# Mutating an antibody Fv against formate dehydrogenase

The surface this antibody covers is mostly helical. It mixes acidic side chains with small nonpolar patches, and includes lysines near both ends of the sequence. It belongs to a formate dehydrogenase from Gammaproteobacteria, and the sequence here may be just one domain of that protein.

Target: MTKESTAHLVKMINQIAANCPCQDDPAAVTQATTNHIHKFWAHSMKEDIVAYLESGGEGLSPAAVEAIRALESSLKHIL

Starting Fv: VH: EVQLVESGGGLVQPGGSLRLSCAASGFTISNYRMHWVRQAPGKGLEWVAKIRPKGGIEYYADSVKGRFTISADTSKNTAYLQMNSLRAEDTAVYYCSRGTIKQLVLLEDYWGQGTLVTVSS VL: DIQMTQSPSSLSASVGDRVTITCRASQDINNYLAWYQQKPGKAPKLLIYSASTLQSGVPSRFSGSRSGTDFTLTISSLQPEDFATYYCQQTSVLGYNTFGQGTKVEIK

Structure prediction before any mutation:
């Protein structure tokens, strides 16, 4: 679980955000996407996607970008 | 040319306060992370704090948490370390470094020359 | 909290020797590790990032490798200018950026 293609992570988070049943509520999409990643992604996947956004984030949907930003803010209290 | 210049070190009594500055040139700090790393005389490197100036996300080593505050002023392209409740064990050379991400790995590619902080009666 | 344990704490070697320095992480850190060289009175210098990628301008006699949580810095043929202290660092974006305690390389 420590080695992951960034292209795969980008696809996954975009799909998670796009598949939220709450598409008419951007904040709910962000929250649902962030909660999914927090609960189900390995720590190394979280590290990789945060680093990917910080270095440019090409291919991330707007909802995915917001979810990654919310993820980092929520995680700094645990680390 | 990338440069980092630390300043504000000096002699301070235990319990005192000191503010270090790290003036950056040759890059914009809002596009990077900024780090403070210290080295006590004759000892190894100890990571102290880092900040992502964009968004204000700050991280601290346990040894300084609650006493030190890292900050950044992007309009001055300068990072700061406010040190309060100083102790003798905080005596060190304090380096500033630039954090950049390459291949998804955070690394410190440019360093200042350090500023000495001495905490002594 | 991640501990980075470096070994040995010091070593002496001759010019031309192969030198190996080991760093062990207390938990899996993927390839999120850097190596630095520090000479007396100077700031550290980045040698290797991502466990094995050479920083621009670093001589090819330096190399890095990973096996699980064990990381190795190798100098294939020690030169007089390689007298220094070497540090590994865990390079997390989300967590602490803990250094190993360092390895002093002395040239006989």
């Amino acid at each position: 679980m420590t080695k992951e293609s960034t292209a795969h992570l980008v696809k996954m988070i975009n799909q998670i955000a796009a598949n939220c049943p709450c598409q008419d509520d951007p904040a709910a999409v962000t929250q649902a996407t962030t909660n999914h990643i927090h609960k189900f992604w390995a720590h190394s996947m979280k590290e990789d996607i945060v680093a990917y956004l910080e270095s440019g984030g090409e291919g991330l949907s707007p909802a995915a970008v917001e979810a990654i930003r919310a993820l980092e803010s929520s995680l700094k209290h645990i680390l | 040319e990338v440069q980092l210049v630390e300043s504000g070190g000096g002699l301070v009594q235990p319990g005192g306060s000191l503010r270090l500055s790290c003036a950056a040139s040759g890059f914009t700090i809002s596009n990077y992370r900024m780090h403070w790393v210290r080295q006590a005389p004759g000892k190894g490197l100890e990571w102290v704090a880092k900040i992502r100036p964009k968004g204000g996300i700050e991280y601290y080593a346990d040894s300084v948490k609650g006493r030190f505050t890292i900050s950044a002023d992007t309009s001055k392209n300068t990072a700061y370390l406010q040190m309060n409740s100083l102790r003798a064990e905080d005596t060190a050379v304090y380096y500033c470094s630039r954090g950049t991400i390459k291949q998804l790995v955070l690394l410190e590619d440019y360093w200042g020359q350090g500023t000495l902080v001495t905490v002594s009666s | 909290d991640i501990q980075m344990t470096q070994s040995p704490s010091s070593l002496s070697a001759s010019v031309g020797d192969r030198v190996t320095i080991t760093c062990r992480a207390s938990q899996d850190i993927n390839n999120y590790l850097a190596w630095y060289q520090q000479k007396p009175g100077k700031a550290p210098k980045l040698l290797i990032y991502s466990a094995s990628t050479l920083q621009s301008g670093v001589p090819s006699r330096f190399s890095g490798s990973r096996s699980g949580t064990d990381f190795t810095l190798t100098i294939s043929s020690l030169q007089p200018e390689d007298f220094a202290t070497y540090y590994c660092q865990q390079t997390s974006v989300l967590g602490y950026n803990t250094f190993g305690q360092g390895t002093k390389v002395e040239i006989k």

Every structure and binding outcome below is predicted by computation, and none is measured. HC and LC mark the antibody's heavy and light chains, each numbered sequentially, and residues without a chain label belong to the target. Each mutant is built on the template, meaning the best design so far, and compared with it.

## HC I57P + LC L94V

Think of HC I57P + LC L94V as a large downgrade to predicted binding. In the template, HC I57 in CDR-H2 rests against E72. LC L94 in CDR-L3 lies against K46, E47, V50, E72 and L75, and its backbone hydrogen bonds to E47. The mutant has no reliable docked structure. Proline restricts the backbone and valine branches close to it, so either could distort its loop, but the pair cannot tell us which matters.

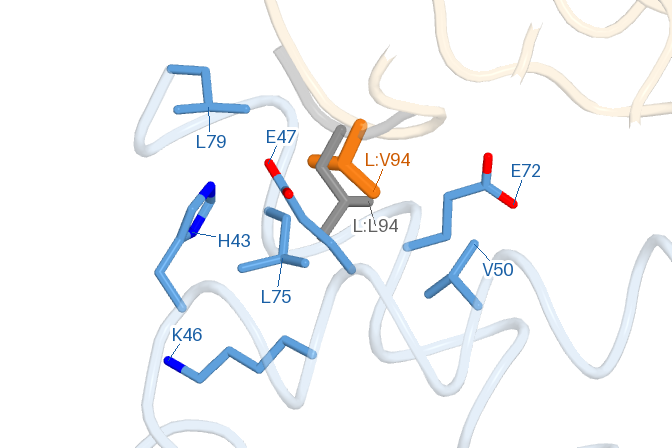
LC L94V, with the old side chain in gray, the new one in orange, and target residues including E47, V50 and L75 in blue. Only one of the repeated predictions is pictured each time, with dashes for its possible hydrogen bonds; the description keeps to bonds found in a majority of the models.

## LC V93Y

The LC V93Y mutant is predicted to bind far less tightly than the template. This CDR-L3 valine sits against E47 and V50 while its backbone hydrogen bonds to E47. With tyrosine, the model cannot settle on a binding mode. A large ring may simply not fit where the backbone comes so close to the target.

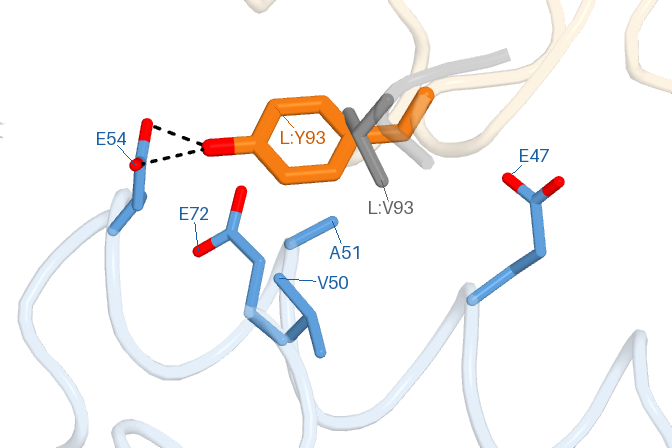
LC V93Y beside target E47, V50, A51 and E54.

## LC N30D

For LC N30D, the computed effect on binding is favorable. The asparagine in CDR-L1 only grazes S44, whereas aspartate leans against K3 and forms a salt bridge with it. The two side chains are nearly the same shape, so the gain probably comes from placing a negative charge within reach of the lysine. This mutant becomes the template.

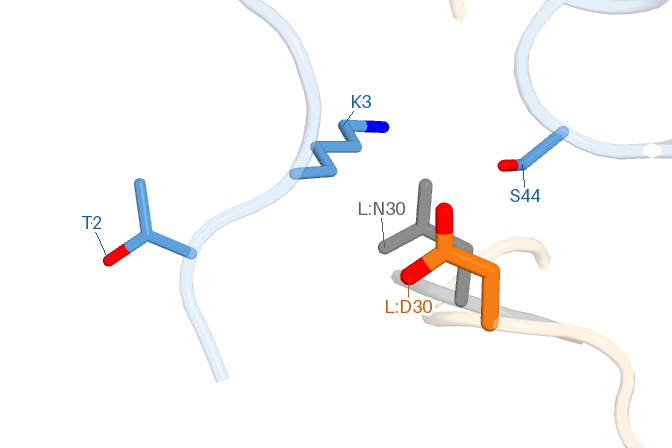
LC N30D with target T2, K3 and S44.

## HC E58R

Following HC E58R, the complex shows severely impaired binding in the model. The CDR-H2 glutamate makes only glancing contact with K76, yet the arginine mutant cannot be placed with confidence. Reversing the charge near a lysine plausibly turns a mild attraction into repulsion. The template keeps its glutamate.

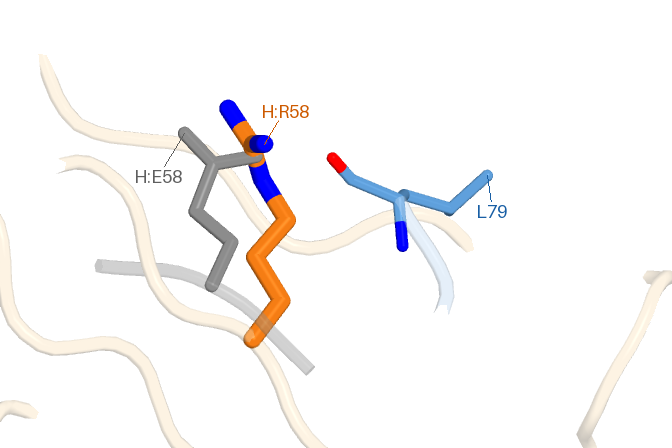
HC E58R and target L79.

## LC V93R

With LC V93R, predicted affinity falls steeply. Arginine might seem a natural partner for E47, but the valine's snug fit against E47 and V50 gives way to no dependable complex at all. Tyrosine fares the same way here, which suggests that limited room matters more than charge.

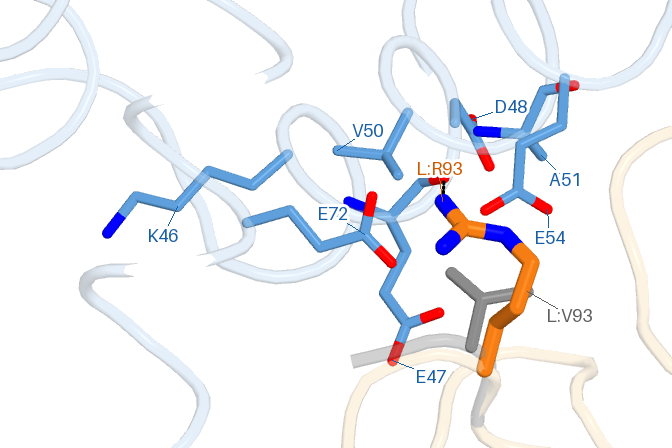
LC V93R among target E47, D48, V50 and E54.

## HC L104G

HC L104G amounts to a major downgrade in modelled binding. The CDR-H3 leucine nestles against D48, A51 and Y52, while glycine merely brushes A51. The light chain loosens too: LC V93 loses its packing against E47 and V50, and LC L94 no longer reaches L75. The leucine appears both to cover its own patch and to help seat the neighboring loop.

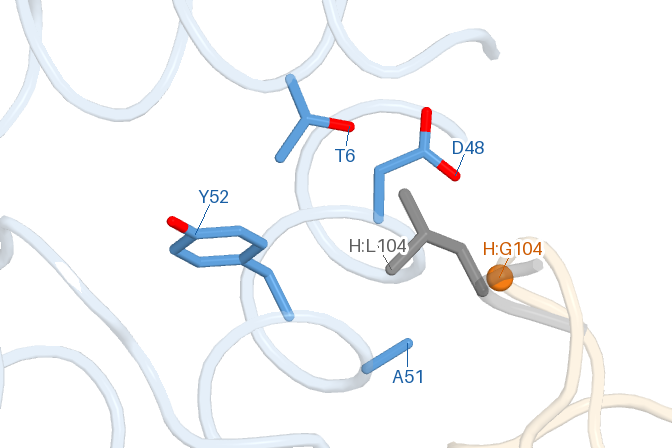
HC L104G with target T6, D48, A51 and Y52.

## LC L94M

The LC L94M mutant is expected to bind much more weakly than the template. Leucine here touches H43, K46, E47, V50, E72 and L75, while methionine yields no trustworthy binding mode. The contacts do not explain so large a loss from a conservative swap, though the longer side chain may be hard to accommodate.

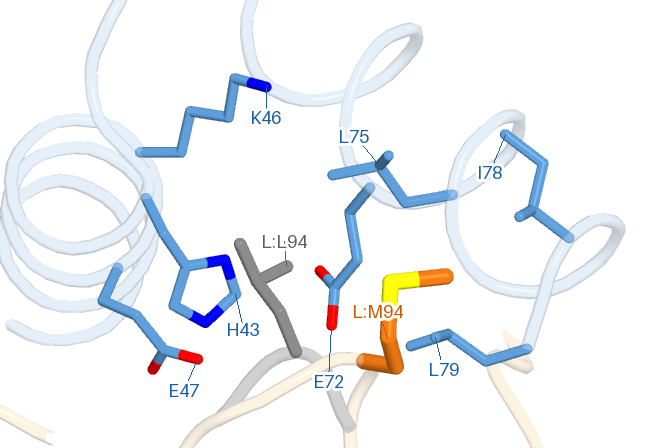
LC L94M, overlaid on the template's pose, near target K46, E47, E72 and L75.

## HC L104Y + LC L94H

The predicted effect of HC L104Y + LC L94H is strongly unfavorable. Both leucines lie directly on the target, HC L104 around A51 and Y52, and LC L94 around V50 and L75. With rings in their place, no convincing complex emerges. Stiffer, more polar side chains could fit poorly at either site, and the loss cannot be assigned to one.

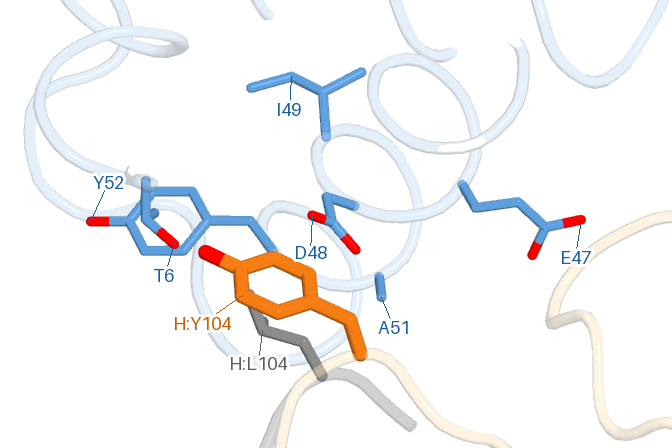
HC L104Y, overlaid on the template's pose, near target D48, A51 and Y52.

## HC Y59D

After HC Y59D, modelled binding is badly impaired. The CDR-H2 tyrosine hydrogen bonds to E72 and lies along K76, but the aspartate mutant has no reliable docking. Aspartate is probably too short to do either job, and it brings a negative charge toward E72. A nearby lysine is evidently not enough to make an acid welcome.

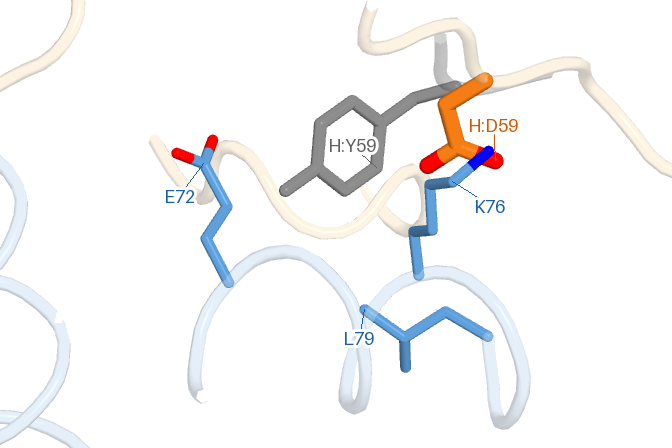
HC Y59D, overlaid on the template's pose, with target E72, K76 and L79.

## HC R52N + LC L94N

For HC R52N + LC L94N, computed affinity drops sharply. HC R52 in CDR-H2 rests on E54 and forms a salt bridge with E72, and LC L94 sits in its partly nonpolar niche. The mutant's position on the target is unresolved. One asparagine removes a charge pair and the other puts a polar amide near V50 and L75, so either could be responsible.

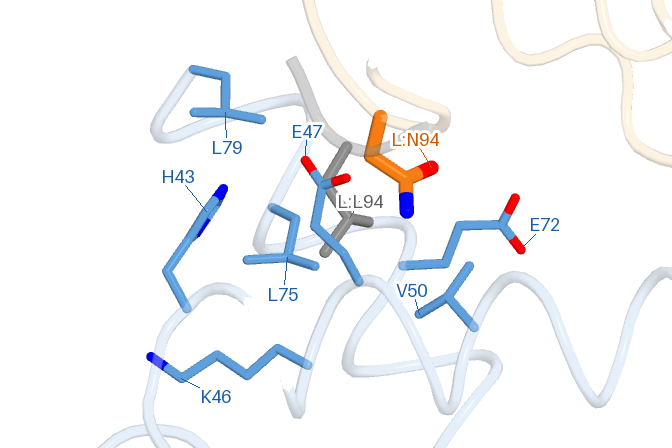
LC L94N with target K46, E47, V50 and L75.

## HC R33Y + HC I101W

Count HC R33Y + HC I101W as a large predicted downgrade. HC R33 in CDR-H1 forms salt bridges with E54 and E72, while HC I101 in CDR-H3 covers A51 and E54. The aromatic pair produces no credible bound structure. Lost charge and added bulk around E54 are both plausible causes, and this mutant does not separate them.

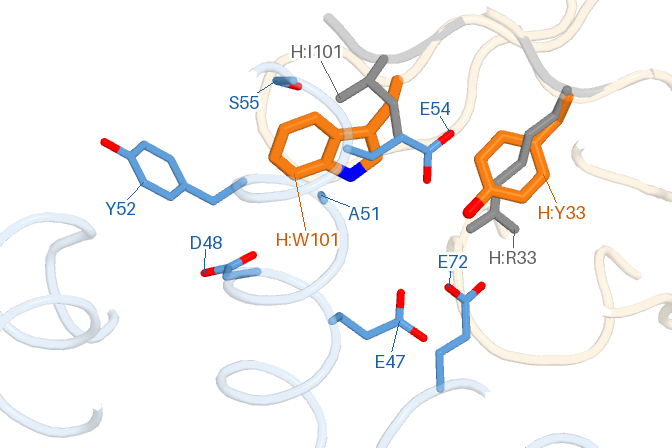
HC R33Y and HC I101W, overlaid on the template's pose, near target A51, E54 and E72.

## HC R52Y

The model has HC R52Y binding far less tightly than the template. The arginine's contact with E54 and salt bridge to E72 give way to an uncertain docking. Tyrosine can donate a hydrogen bond but cannot offset a carboxylate's charge. With no second mutation involved, this points to a need for positive charge at this position.

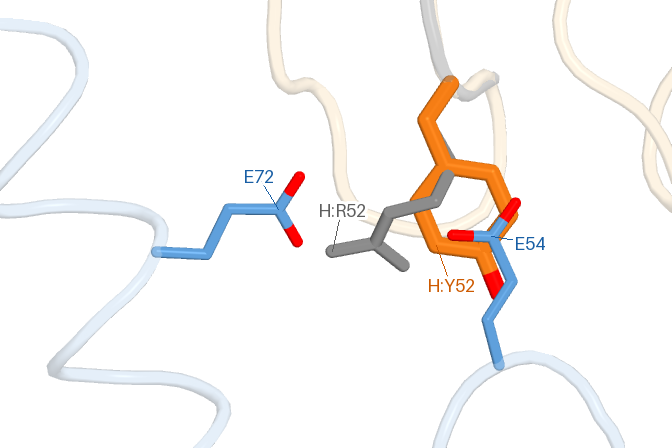
HC R52Y with target E54 and E72.

## LC Y32R

LC Y32R has a favorable effect on predicted binding. The CDR-L1 tyrosine lies against E47 and hydrogen bonds to D48 and the backbone of S44. Arginine keeps the E47 packing and the S44 bond, and forms salt bridges with both E47 and D48, the likely source of the gain. Elsewhere, HC Y59 settles against E72 and L79, while LC V93 loses its packing on E47 and V50. The template now carries LC N30D + LC Y32R.

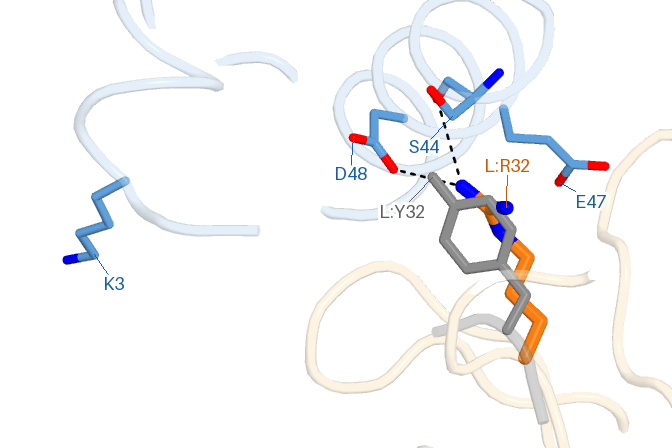
LC Y32R with target K3, S44, E47 and D48.

## HC R33W

Following HC R33W, the modelled complex shows weaker binding. Tryptophan still lies against E54 and hydrogen bonds to it, but the arginine's salt bridges to E54 and E72 are gone. HC Y59 also lets go of E72, and HC I57 of S73. The ring seems to fit, yet without the charge it appears unable to hold the E72 side of the interface together.

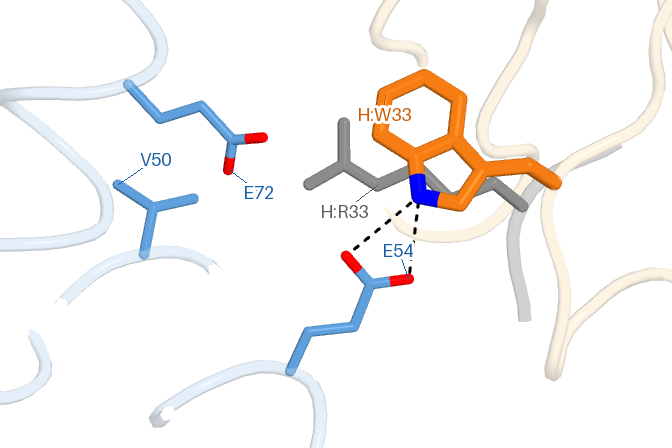
HC R33W with target V50, E54 and E72.

## LC V93Q + LC Y96W

For LC V93Q + LC Y96W, expected affinity falls a long way. Glutamine preserves the backbone hydrogen bond to E47. Further along CDR-L3, LC Y96 rests on L79, whereas tryptophan finds no lasting contact. LC D30 gains packing against K3, but LC R32 loses its salt bridge to E47 and HC Y59 its packing on E72. Two larger side chains may shift the loop, though neither can be blamed alone.

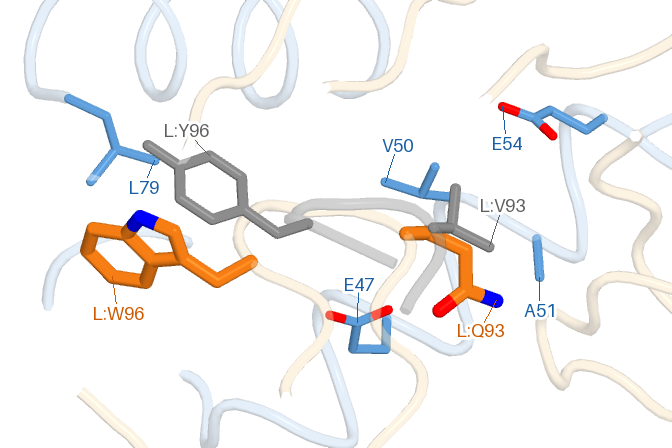
LC V93Q and LC Y96W with target E47, V50 and L79.

## HC E58D + LC L94A

Think of HC E58D + LC L94A as an upgrade to predicted binding. Where glutamate hardly reaches K76, aspartate engages it through a salt bridge and a backbone hydrogen bond. Alanine gives up the leucine's packing on K46, E47, V50 and E72, but keeps the backbone bond to E47 and touches L75. HC I57 loses contact with S73, and HC Y59 its packing on E72.

The new charge pair may drive the gain, or the smaller side chain may let the loop sit closer, and neither mutation is tested alone. The leucine's broad contacts are evidently dispensable in this setting. Both mutations join the template.

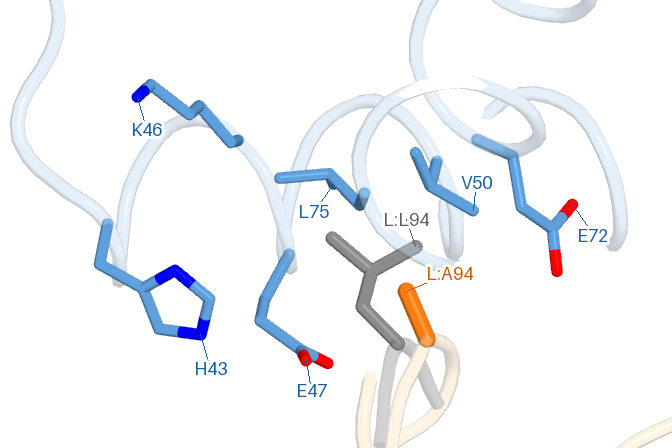
LC L94A with target K46, E47, V50 and L75.

## The best design

The best design carries HC E58D + LC N30D + LC Y32R + LC L94A. Its modelled interface is confident, and it is predicted to bind far better than the starting Fv.

Final Fv: VH: EVQLVESGGGLVQPGGSLRLSCAASGFTISNYRMHWVRQAPGKGLEWVAKIRPKGGIDYYADSVKGRFTISADTSKNTAYLQMNSLRAEDTAVYYCSRGTIKQLVLLEDYWGQGTLVTVSS VL: DIQMTQSPSSLSASVGDRVTITCRASQDIDNRLAWYQQKPGKAPKLLIYSASTLQSGVPSRFSGSRSGTDFTLTISSLQPEDFATYYCQQTSVAGYNTFGQGTKVEIK

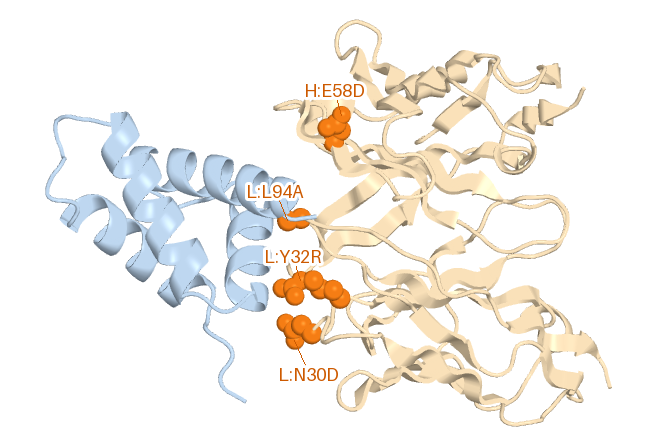
The final complex, with the target in pale blue, the binder in pale orange and the mutated side chains as orange spheres.

## What this target wants

Above all, the predictions favor matched charges. Arginines at HC 33 and HC 52 serve E54 and E72, and an arginine at LC 32 serves E47 and D48. Aspartates at LC 30 and HC 58 meet the lysines K3 and K76.

Between these charge pairs, the models favor modest nonpolar side chains: HC L104 against A51 and Y52, and HC I101 against A51 and E54. CDR-L3 holds E47 through LC S92 and the backbone of LC 93 and LC 94, with valine preferred at the former and either leucine or, alongside HC E58D, alanine at the latter. Tyrosines suit HC 59, which bonds to E72, and LC 96, which covers L79.

The predictions argue against aromatic replacements for the heavy-chain arginines, bulk at LC 93, methionine at LC 94 and glycine at HC 104. They also disfavor charges placed beside their own kind without a compensating partner, as with arginine at HC 58 or aspartate at HC 59.